Biochemist: The target is an XRE family transcriptional regulator from Enterobacterales, with this sequence: MLKSSEVKLAKIIADLAIFLEFTSEELLDPDAAVEAMEQVAAELQLLDDEERSNLANIFIDLSNEYEGDKSEYVRDLPESLGLI

The binder is an antibody Fv, numbered sequentially along each chain, and it starts as: VH: EVQLVESGGGVVQPGRSLRLSCAASEFNIEFRAIHWVRQAPGKGLEWVALIWPINGKKYYADSVKGRFTISRDNSKNTLYLQMNSLRAEDTAVYYCARDRGFLRPRRGGMYVWGQGTTVTVSS VL: EIVMTQSPAFMSATPGDKVNISCKASQDIDDVLNWYQQKPGEAAIFIIQEASKLKPGISPRFSGSGYGTDFTLTINNIESEDAAYYFCLQTDDYPYTFGGGTKVEIK

Folding the sequences together gives this model.
């Protein structure tokens, strides 16, 4: 059973990751964006196997709430962040 | 400042091996897609290999698949290219190049390039 | 493998000219096409991303256009420091492939 708070936190992570990835280089230094995602990935690597699998499934489900490239990006987050 | 420095080039006979190194400074190599690109004398650029951030998924050009292995040592912040069964056509300057990140594969690009190291394969 | 065909292979230009370099993909790659500049004896520099997006720090004299299979790099008001090889790169599918390059000389 997935907790409502886990889904809300995953959506916050997805929305922040989208901001970091899709904001133009004129407004956001891509090196700074990667450094932020680096810390997100490092923290998520501390999860156990069950927690990583649960979060991965949540991102896949959440991807349907986005359109186009953003939906594809969120669907790929589990692999990009090393959850799977 | 962000830098990539290649080393390990030299002159070797066909069939022999070499290992190239690419030392990174001012960024964490684990969280960036890094490429090897080569340029034969008087020729254009040829993409050789890529290692993806974190999961370390690897991709190779058909011309080197099975002979070359890309890898990294995160503790040394260094990328490697192990080149086995070298052929004359592998003669080139080899560059390592950093992609923009671990984000979207199709939207990549080689932002930062090293100065290159020269490999010559001749009898 | 996606074949990238660049033309011309060589051109000579006069300062102030407008120069066009063509890159054609063997299949539809949307806008997933980058441009690089390489001066003799140096590593390449990333100048245009996603067919038309000028990289920070690159002169606005450079521009790119195209979608699908046909792409163009344009250099307006060309200057002597623009003498270089220019390469397109597709990153739509593995293996990534460069165009054959265009050598631009000034004079």
């Amino acid at each position: 059973m997935l907790k409502s708070s886990e889904v809300k936190l995953a959506k916050i992570i997805a929305d922040l990751a989208i901001f970091l990835e899709f904001t133009s280089e004129e407004l956001l230094d891509p090196d700074a964006a990667v450094e932020a995602m680096e810390q997100v990935a490092a923290e998520l690597q501390l999860l156990d196997d069950e927690e990583r699998s649960n979060l991965a499934n949540i991102f896949i489900d959440l991807s349907n709430e986005y359109e186009g490239d953003k939906s594809e990006y969120v669907r790929d987050l589990p692999e990009s962040l090393g959850l799977i | 400042e962000v830098q990539l420095v290649e080393s390990g080039g030299g002159v070797v006979q066909p069939g022999r091996s070499l290992r190239l190194s690419c030392a990174a400074s001012e960024f964490n190599i684990e969280f960036r897609a890094i490429h090897w690109v080569r340029q034969a004398p008087g020729k254009g650029l040829e993409w050789v290999a890529l290692i993806w951030p974190i999961n370390g998924k690897k991709y190779y050009a058909d011309s080197v698949k099975g002979r070359f292995t890309i890898s990294r040592d995160n503790s040394k912040n260094t990328l490697y290219l192990q080149m086995n069964s070298l052929r004359a056509e592998d003669t080139a300057v080899y560059y390592c190049a950093r992609d923009r990140g671990f984000l979207r594969p199709r939207r990549g690009g080689m932002y930062v390039w090293g100065q290159g190291t020269t490999v010559t394969v001749s009898s | 493998e996606i074949v990238m065909t660049q033309s011309p292979a060589f051109m000579s230009a006069t300062p102030g000219d407008k120069v066009n370099i063509s890159c054609k993909a063997s299949q539809d790659i949307d806008d997933v096409l980058n441009w690089y500049q390489q001066k003799p004896g140096e590593a390449a520099i990333f100048i245009i991303q996603e067919a038309s997006k000028l990289k920070p720090g690159i002169s606005p004299r450079f521009s790119g256009s195209g979608y699908g299979t046909d792409f163009t790099l344009t250099i307006n008001n060309i200057e002597s420091e623009d003498a270089a090889y220019y390469f397109c790169l597709q990153t739509d599918d593995y293996p990534y492939t460069f165009g054959g390059g265009t050598k631009v000389e000034i004079k």

Where does it sit?

Structural biologist: On a mostly helical surface, where the target's acidic E21, E25, D31, E38, D69 and E79 accompany the hydrophobic F22, V34, M37, Y73 and L81. The heavy-chain loops make most of the contacts, while light-chain K55 and P56 meet target E25. All structures and outcomes here are computed predictions, untested by experiment.

Biochemist: What happens with heavy-chain F102S+R104L+Y111V?

Structural biologist: All are in CDR-H3. F102 rests on target V34 and M37, R104 lies against E21, F22 and Y73 with salt bridges to E21 and D69, and Y111 hydrogen-bonds to E25. The combination is favored by the calculation and becomes the working design. S102 hydrogen-bonds to target E21, L104 covers F22, D69, E72 and Y73, and V111 makes no lasting contact. The heavy-chain L103 backbone also gains a hydrogen bond to E21. The loop may settle better, though no single replacement can take the credit.

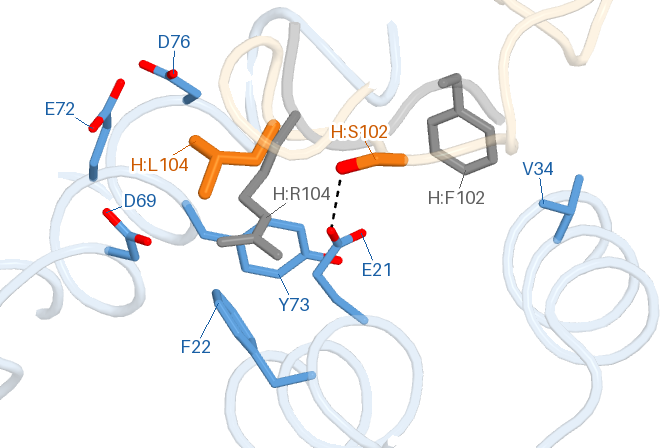
Heavy-chain R104L and F102S near target E21, F22, V34 and Y73, with old side chains gray, new ones orange and target residues blue. These views use one predicted model apiece and draw its polar contacts as dashes; the discussion ignores those that don't recur across predictions.

Biochemist: And heavy-chain G101I?

Structural biologist: This CDR-H3 glycine only grazes target V34. Isoleucine is strongly disfavored by the calculation, and the antibody can no longer be placed reliably. Perhaps the loop needs glycine's flexibility or lacks room for a branched side chain.

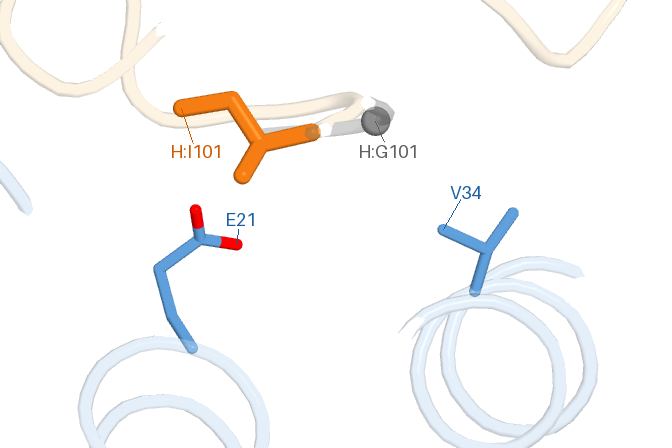
Heavy-chain G101I with target E21 and V34.

Biochemist: How about heavy-chain R107K?

Structural biologist: R107, in CDR-H3, touches target F22 and holds E21 through a salt bridge and a hydrogen bond to its backbone. The replacement is computed to be about neutral, so arginine stays. Lysine pairs with target D69 instead, and trading one acidic partner for another may even out.

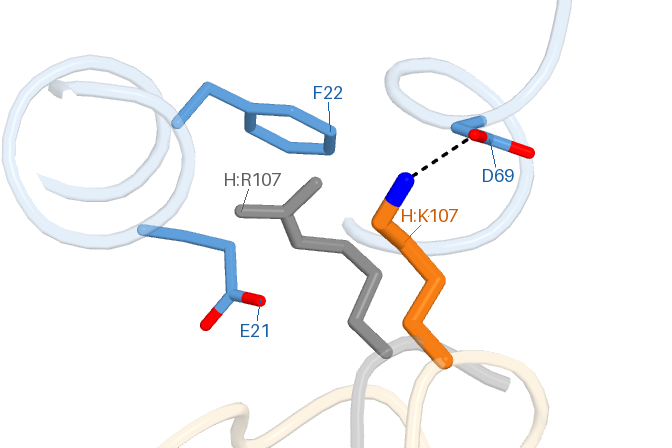
Heavy-chain R107K with target E21, F22 and D69.

Biochemist: What does heavy-chain S102G do?

Structural biologist: It removes the serine that hydrogen-bonds to target E21. This is predicted to stabilize the complex and is carried into the working design. Glycine just brushes E21 and V34. Elsewhere, heavy-chain F31 gains contact with target D31 and heavy-chain E30 with E38, while heavy-chain R98 and R100 lose salt bridges. The contacts alone don't explain the gain, but glycine may let the loop seat more comfortably.

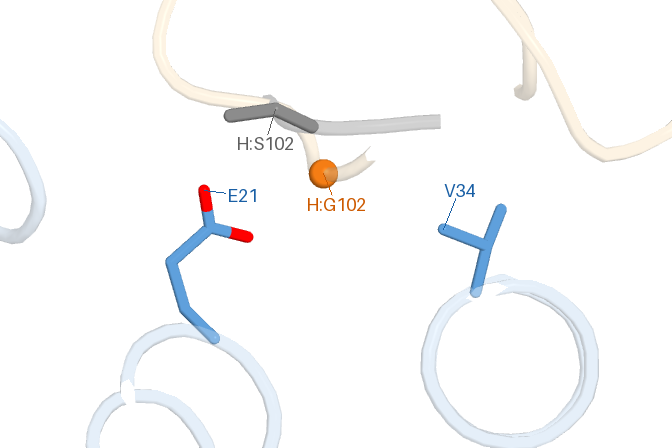
Heavy-chain S102G with target E21 and V34.

Biochemist: What about heavy-chain N55Q+Y59I+R107P?

Structural biologist: In CDR-H2, N55 hydrogen-bonds to the backbone of target E79 and touches S80, and Y59 also hydrogen-bonds to E79. R107 now pairs with target D69. The design is computed to be highly unfavorable, with no dependable binding geometry. Lost polar contacts or proline's constraint on CDR-H3 could be responsible.

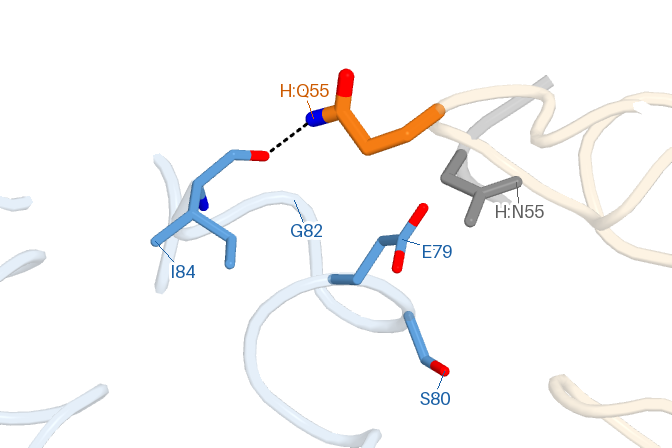
Heavy-chain N55Q with target E79, S80, G82 and I84.

Biochemist: How does heavy-chain F31R fare?

Structural biologist: This CDR-H1 ring lies across target D31, V34 and E35. Arginine is predicted to destabilize the complex greatly. It forms salt bridges to E35 and E38 and still touches V34, but heavy-chain P53 and I54 lose their contact with that valine. Exposed salt bridges apparently cannot repay the lost hydrophobic packing.

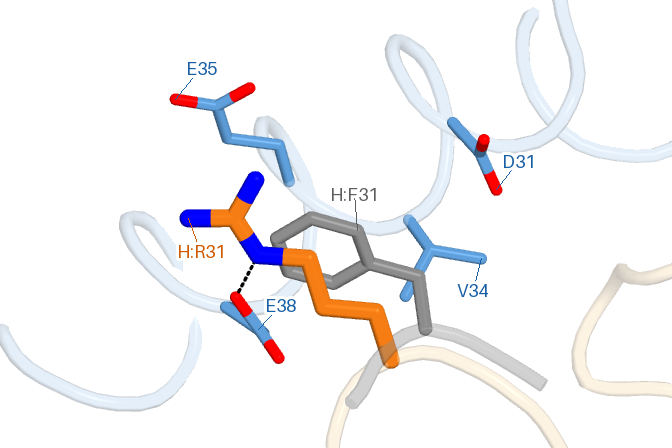
Heavy-chain F31R with target D31, V34, E35 and E38.

Biochemist: And heavy-chain N28L+Y59K+L103F?

Structural biologist: N28 in CDR-H1 skims target D31, and Y59 hydrogen-bonds to E79. L103 in CDR-H3 sits on target V34 and M37, its backbone bonded to E21. The calculation heavily disfavors this set and gives no trustworthy arrangement. Phenylalanine might crowd the leucine's site, but its effect cannot be separated from the others.

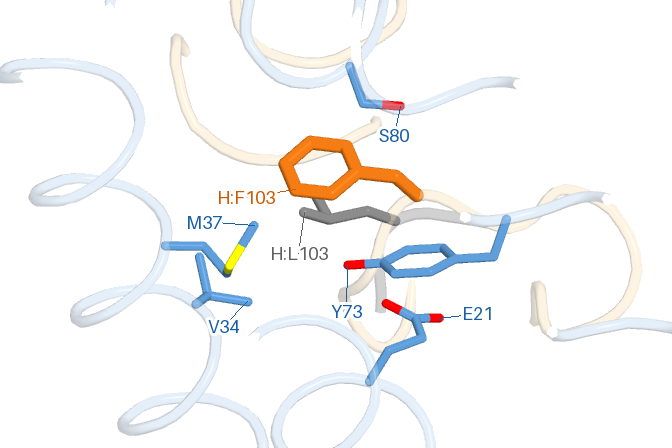
Heavy-chain L103F with target E21, V34, M37 and Y73.

Biochemist: What does heavy-chain L103Y give?

Structural biologist: Here only the leucine on target V34 and M37 changes. The result is computed to be very unfavorable. Tyrosine keeps the backbone bond to E21 and the M37 contact, and adds packing and a hydrogen bond with S80, but leaves V34. That suggests leucine's shape fits this patch better than a larger, more polar ring.

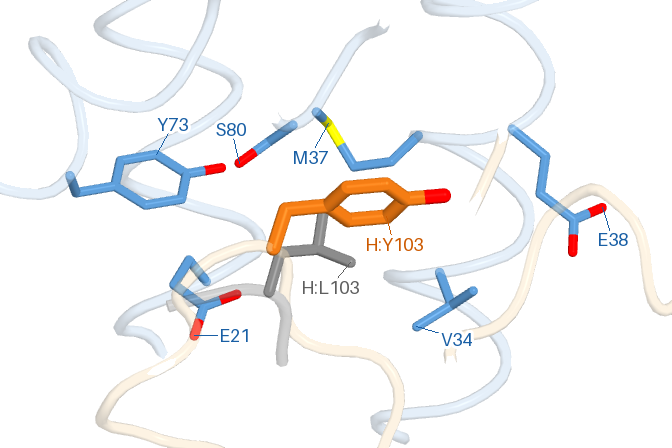
Heavy-chain L103Y with target E21, V34, M37 and S80.

Biochemist: How about heavy-chain I54R+G102M+L103R?

Structural biologist: I54 in CDR-H2 nestles among target V34, M37, E38 and L81. L103 shares V34 and M37, and G102 hardly meets the target. Together the replacements are predicted to destabilize the complex severely, and no clear placement emerges. Putting charges on the hydrophobic patch is a plausible cause, as is added bulk at 102.

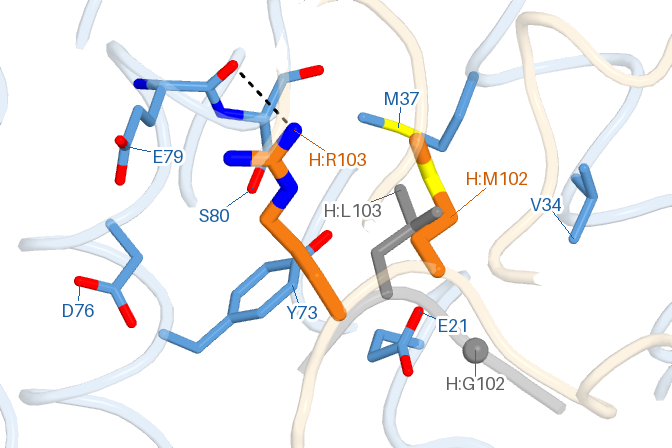
Heavy-chain L103R and G102M with target E21, V34, M37 and Y73.

Biochemist: What happens with heavy-chain N55S?

Structural biologist: The asparagine touches target S80 and bonds to the E79 backbone. Serine is sharply disfavored by the calculation. It contacts E79 without that hydrogen bond, and the antibody shifts. Serine is probably too short to provide the same anchor.

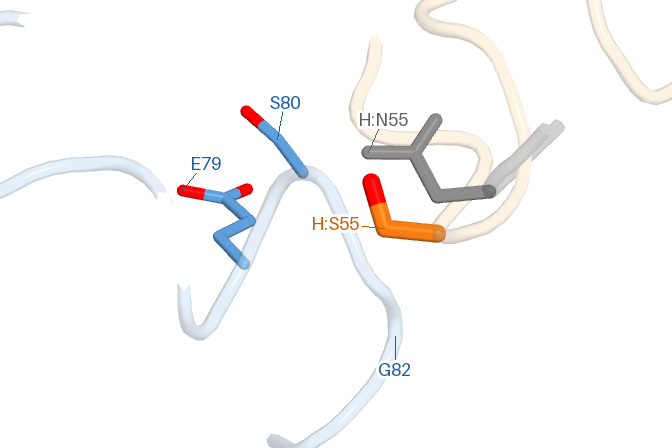
Heavy-chain N55S with target E79, S80 and G82.

Biochemist: And heavy-chain L103Y+L104N+R107N?

Structural biologist: Both leucines make backbone hydrogen bonds to target E21, with L103 covering V34 and M37, and L104 covering F22, D69, E72 and Y73. R107 pairs with D69. This design is computed to be far less favorable, and its position on the target is uncertain. L103Y is already costly alone, and the asparagines may sacrifice further packing and charge pairing.

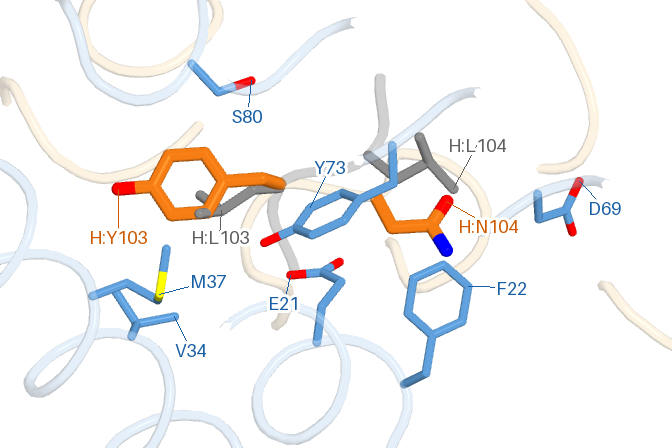
Heavy-chain L103Y and L104N with target E21, F22, M37 and Y73.

Biochemist: What about heavy-chain N28G?

Structural biologist: N28 has only a glancing contact with target D31. Glycine is predicted to destabilize the complex markedly. It makes no stable contact, and heavy-chain E30, Y59 and L103 lose their contacts with target E38, E79 and V34, respectively. Local contacts don't explain so large an effect, though asparagine may help shape CDR-H1.

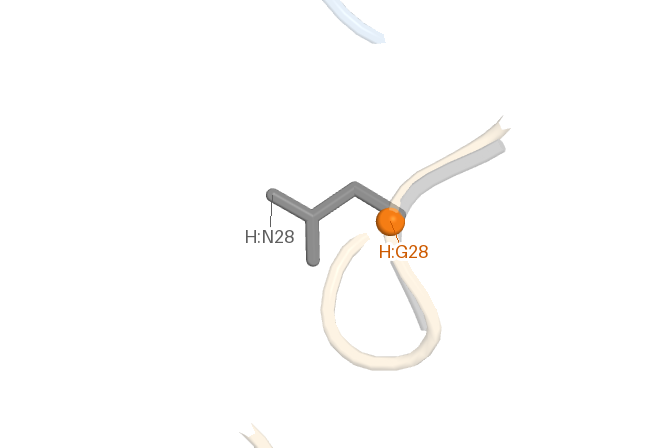
Heavy-chain N28G, with no target residue near enough to be drawn.

Biochemist: How does heavy-chain N55S+G102F+L104R fare?

Structural biologist: N55 holds the target's E79 backbone, G102 lightly meets E21 and V34, and L104 lies over the surface around F22 and Y73. The calculation strongly disfavors the combination. The antibody shifts, S55 scarcely reaches E79, F102 rests on V34 and M37, and R104 touches E21 and F22 while pairing with D69. N55S alone is damaging enough to account for this, so we learn little about the other two.

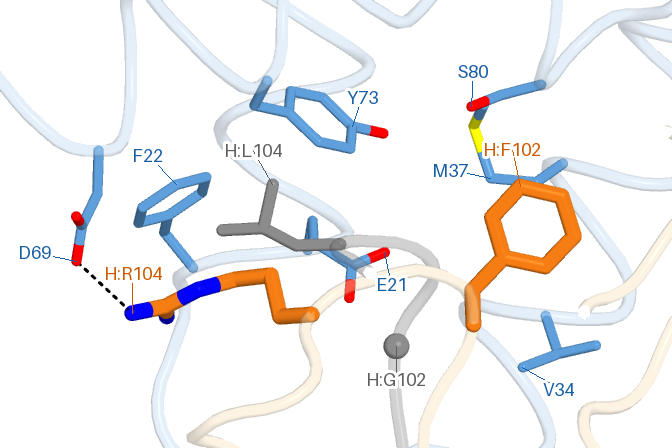
Heavy-chain L104R and G102F with target E21, F22, V34, M37 and D69.

Biochemist: What does heavy-chain R32L+P53D+P105K do?

Structural biologist: R32 in CDR-H1 forms a salt bridge with target D31, P53 in CDR-H2 touches V34, and P105 in CDR-H3 has no consistent partner. The set is computed to be very unfavorable, leaving no reliable structure to inspect. It removes a charge pair, brings an acid toward an acidic target and replaces two loop-stiffening prolines, any of which could matter.

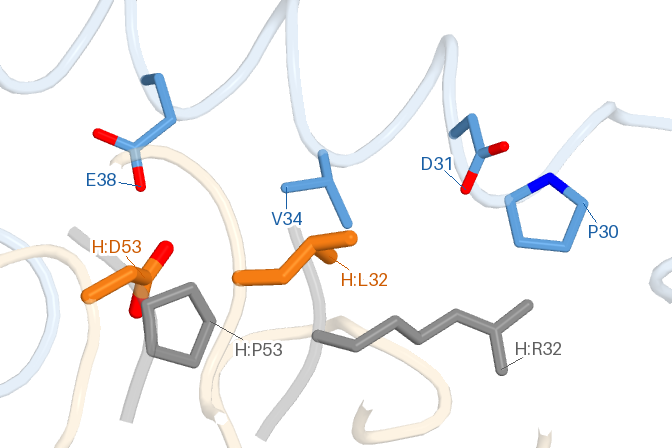
Heavy-chain R32L and P53D with target P30, D31, V34 and E38.

Biochemist: And heavy-chain L104G?

Structural biologist: The leucine contacts target F22, D69, E72 and Y73, and its backbone bonds to E21. Removing its side chain is predicted to destabilize the complex greatly. Glycine keeps only a faint contact with Y73, and the antibody moves. This position seems to need a side chain long enough to cover the aromatic surface.

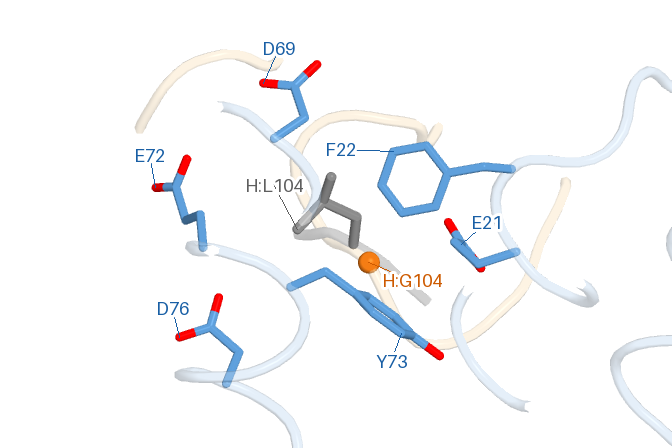
Heavy-chain L104G with target F22, D69, E72 and Y73.

Biochemist: How about heavy-chain I54V?

Structural biologist: The isoleucine spans target V34, M37, E38 and L81. Valine is disfavored by the calculation, and by a wide margin. It touches S80 instead, in a shifted complex. Although just one carbon smaller, it apparently cannot bridge the same patch.

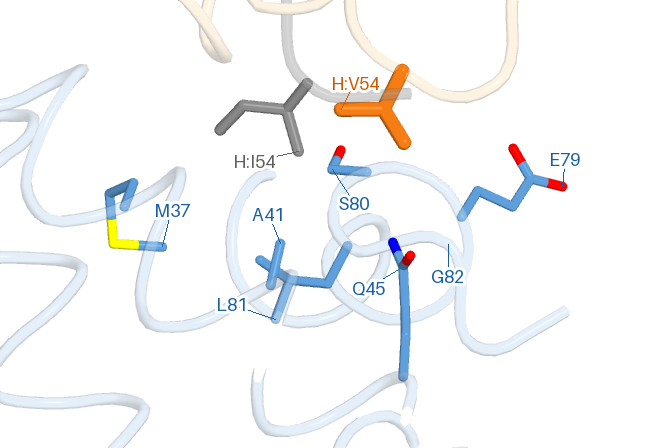
Heavy-chain I54V with target M37, A41, S80 and L81.

Biochemist: What happens with heavy-chain L104R?

Structural biologist: Again the leucine lies on target F22, D69, E72 and Y73, with its backbone bonded to E21. Arginine is computed to be much more favorable and joins the working design. It lies against E21, F22 and Y73 and forms salt bridges to E21 and D69, while heavy-chain N55 loses contact with target S80. Its long stem probably preserves the packing as its charged tip satisfies the acids. This restores the starting residue, suggesting that the first design improves despite R104L.

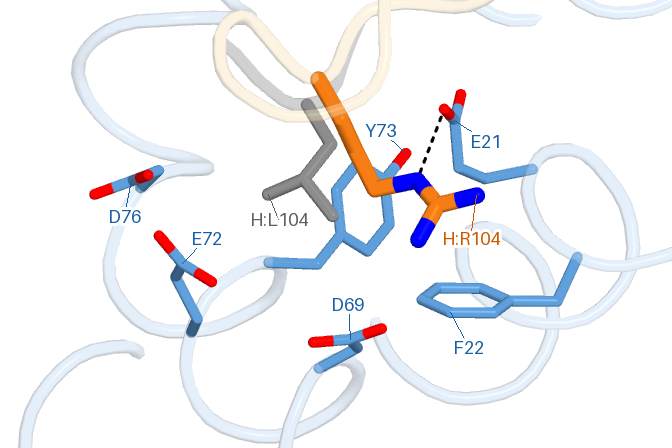
Heavy-chain L104R with target E21, F22, D69 and Y73.

Biochemist: Which design comes out best overall?

Structural biologist: That one, which the calculation favors far above the start, with a confidently predicted interface. Its net replacements are heavy-chain F102G+Y111V, and its sequence is: VH: EVQLVESGGGVVQPGRSLRLSCAASEFNIEFRAIHWVRQAPGKGLEWVALIWPINGKKYYADSVKGRFTISRDNSKNTLYLQMNSLRAEDTAVYYCARDRGGLRPRRGGMVVWGQGTTVTVSS VL: EIVMTQSPAFMSATPGDKVNISCKASQDIDDVLNWYQQKPGEAAIFIIQEASKLKPGISPRFSGSGYGTDFTLTINNIESEDAAYYFCLQTDDYPYTFGGGTKVEIK

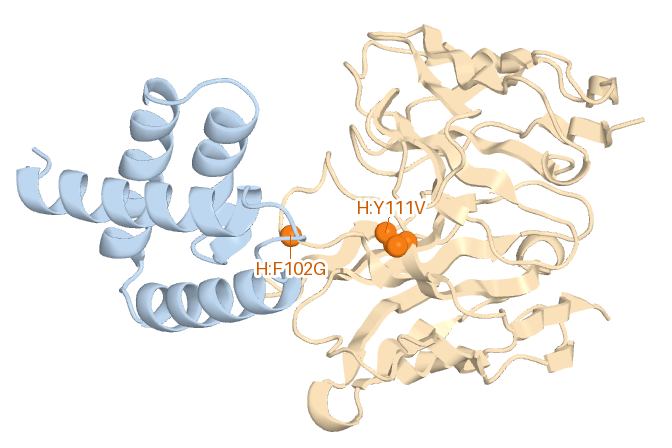
The whole final complex, with the target pale blue, the binder pale orange and side chains that differ from the start as orange spheres.

Biochemist: So what does this target want from a binder?

Structural biologist: The predictions favor closely fitted hydrophobic side chains around target V34 and M37, flanked by partners for the acids. Heavy-chain F31, I54 and L103 supply that core as an aromatic ring and two aliphatic side chains. Heavy-chain 104 does best as arginine, covering target F22 and Y73 while pairing with E21 and D69. Heavy-chain N55, K57 and Y59 hold target E79, and heavy-chain R32, R106 and R107 pair with D31, E72 and D69, respectively. Glycine is preferred at heavy-chain 101 and 102, and asparagine over glycine at 28, while the effect of Y111V is never isolated.

The predictions argue against shortening heavy-chain 54, 55 or 104, adding bulk at 101 or 103, and trading hydrophobic packing for charge. Even on this acidic surface, added positive charge appears to help only where the packing survives.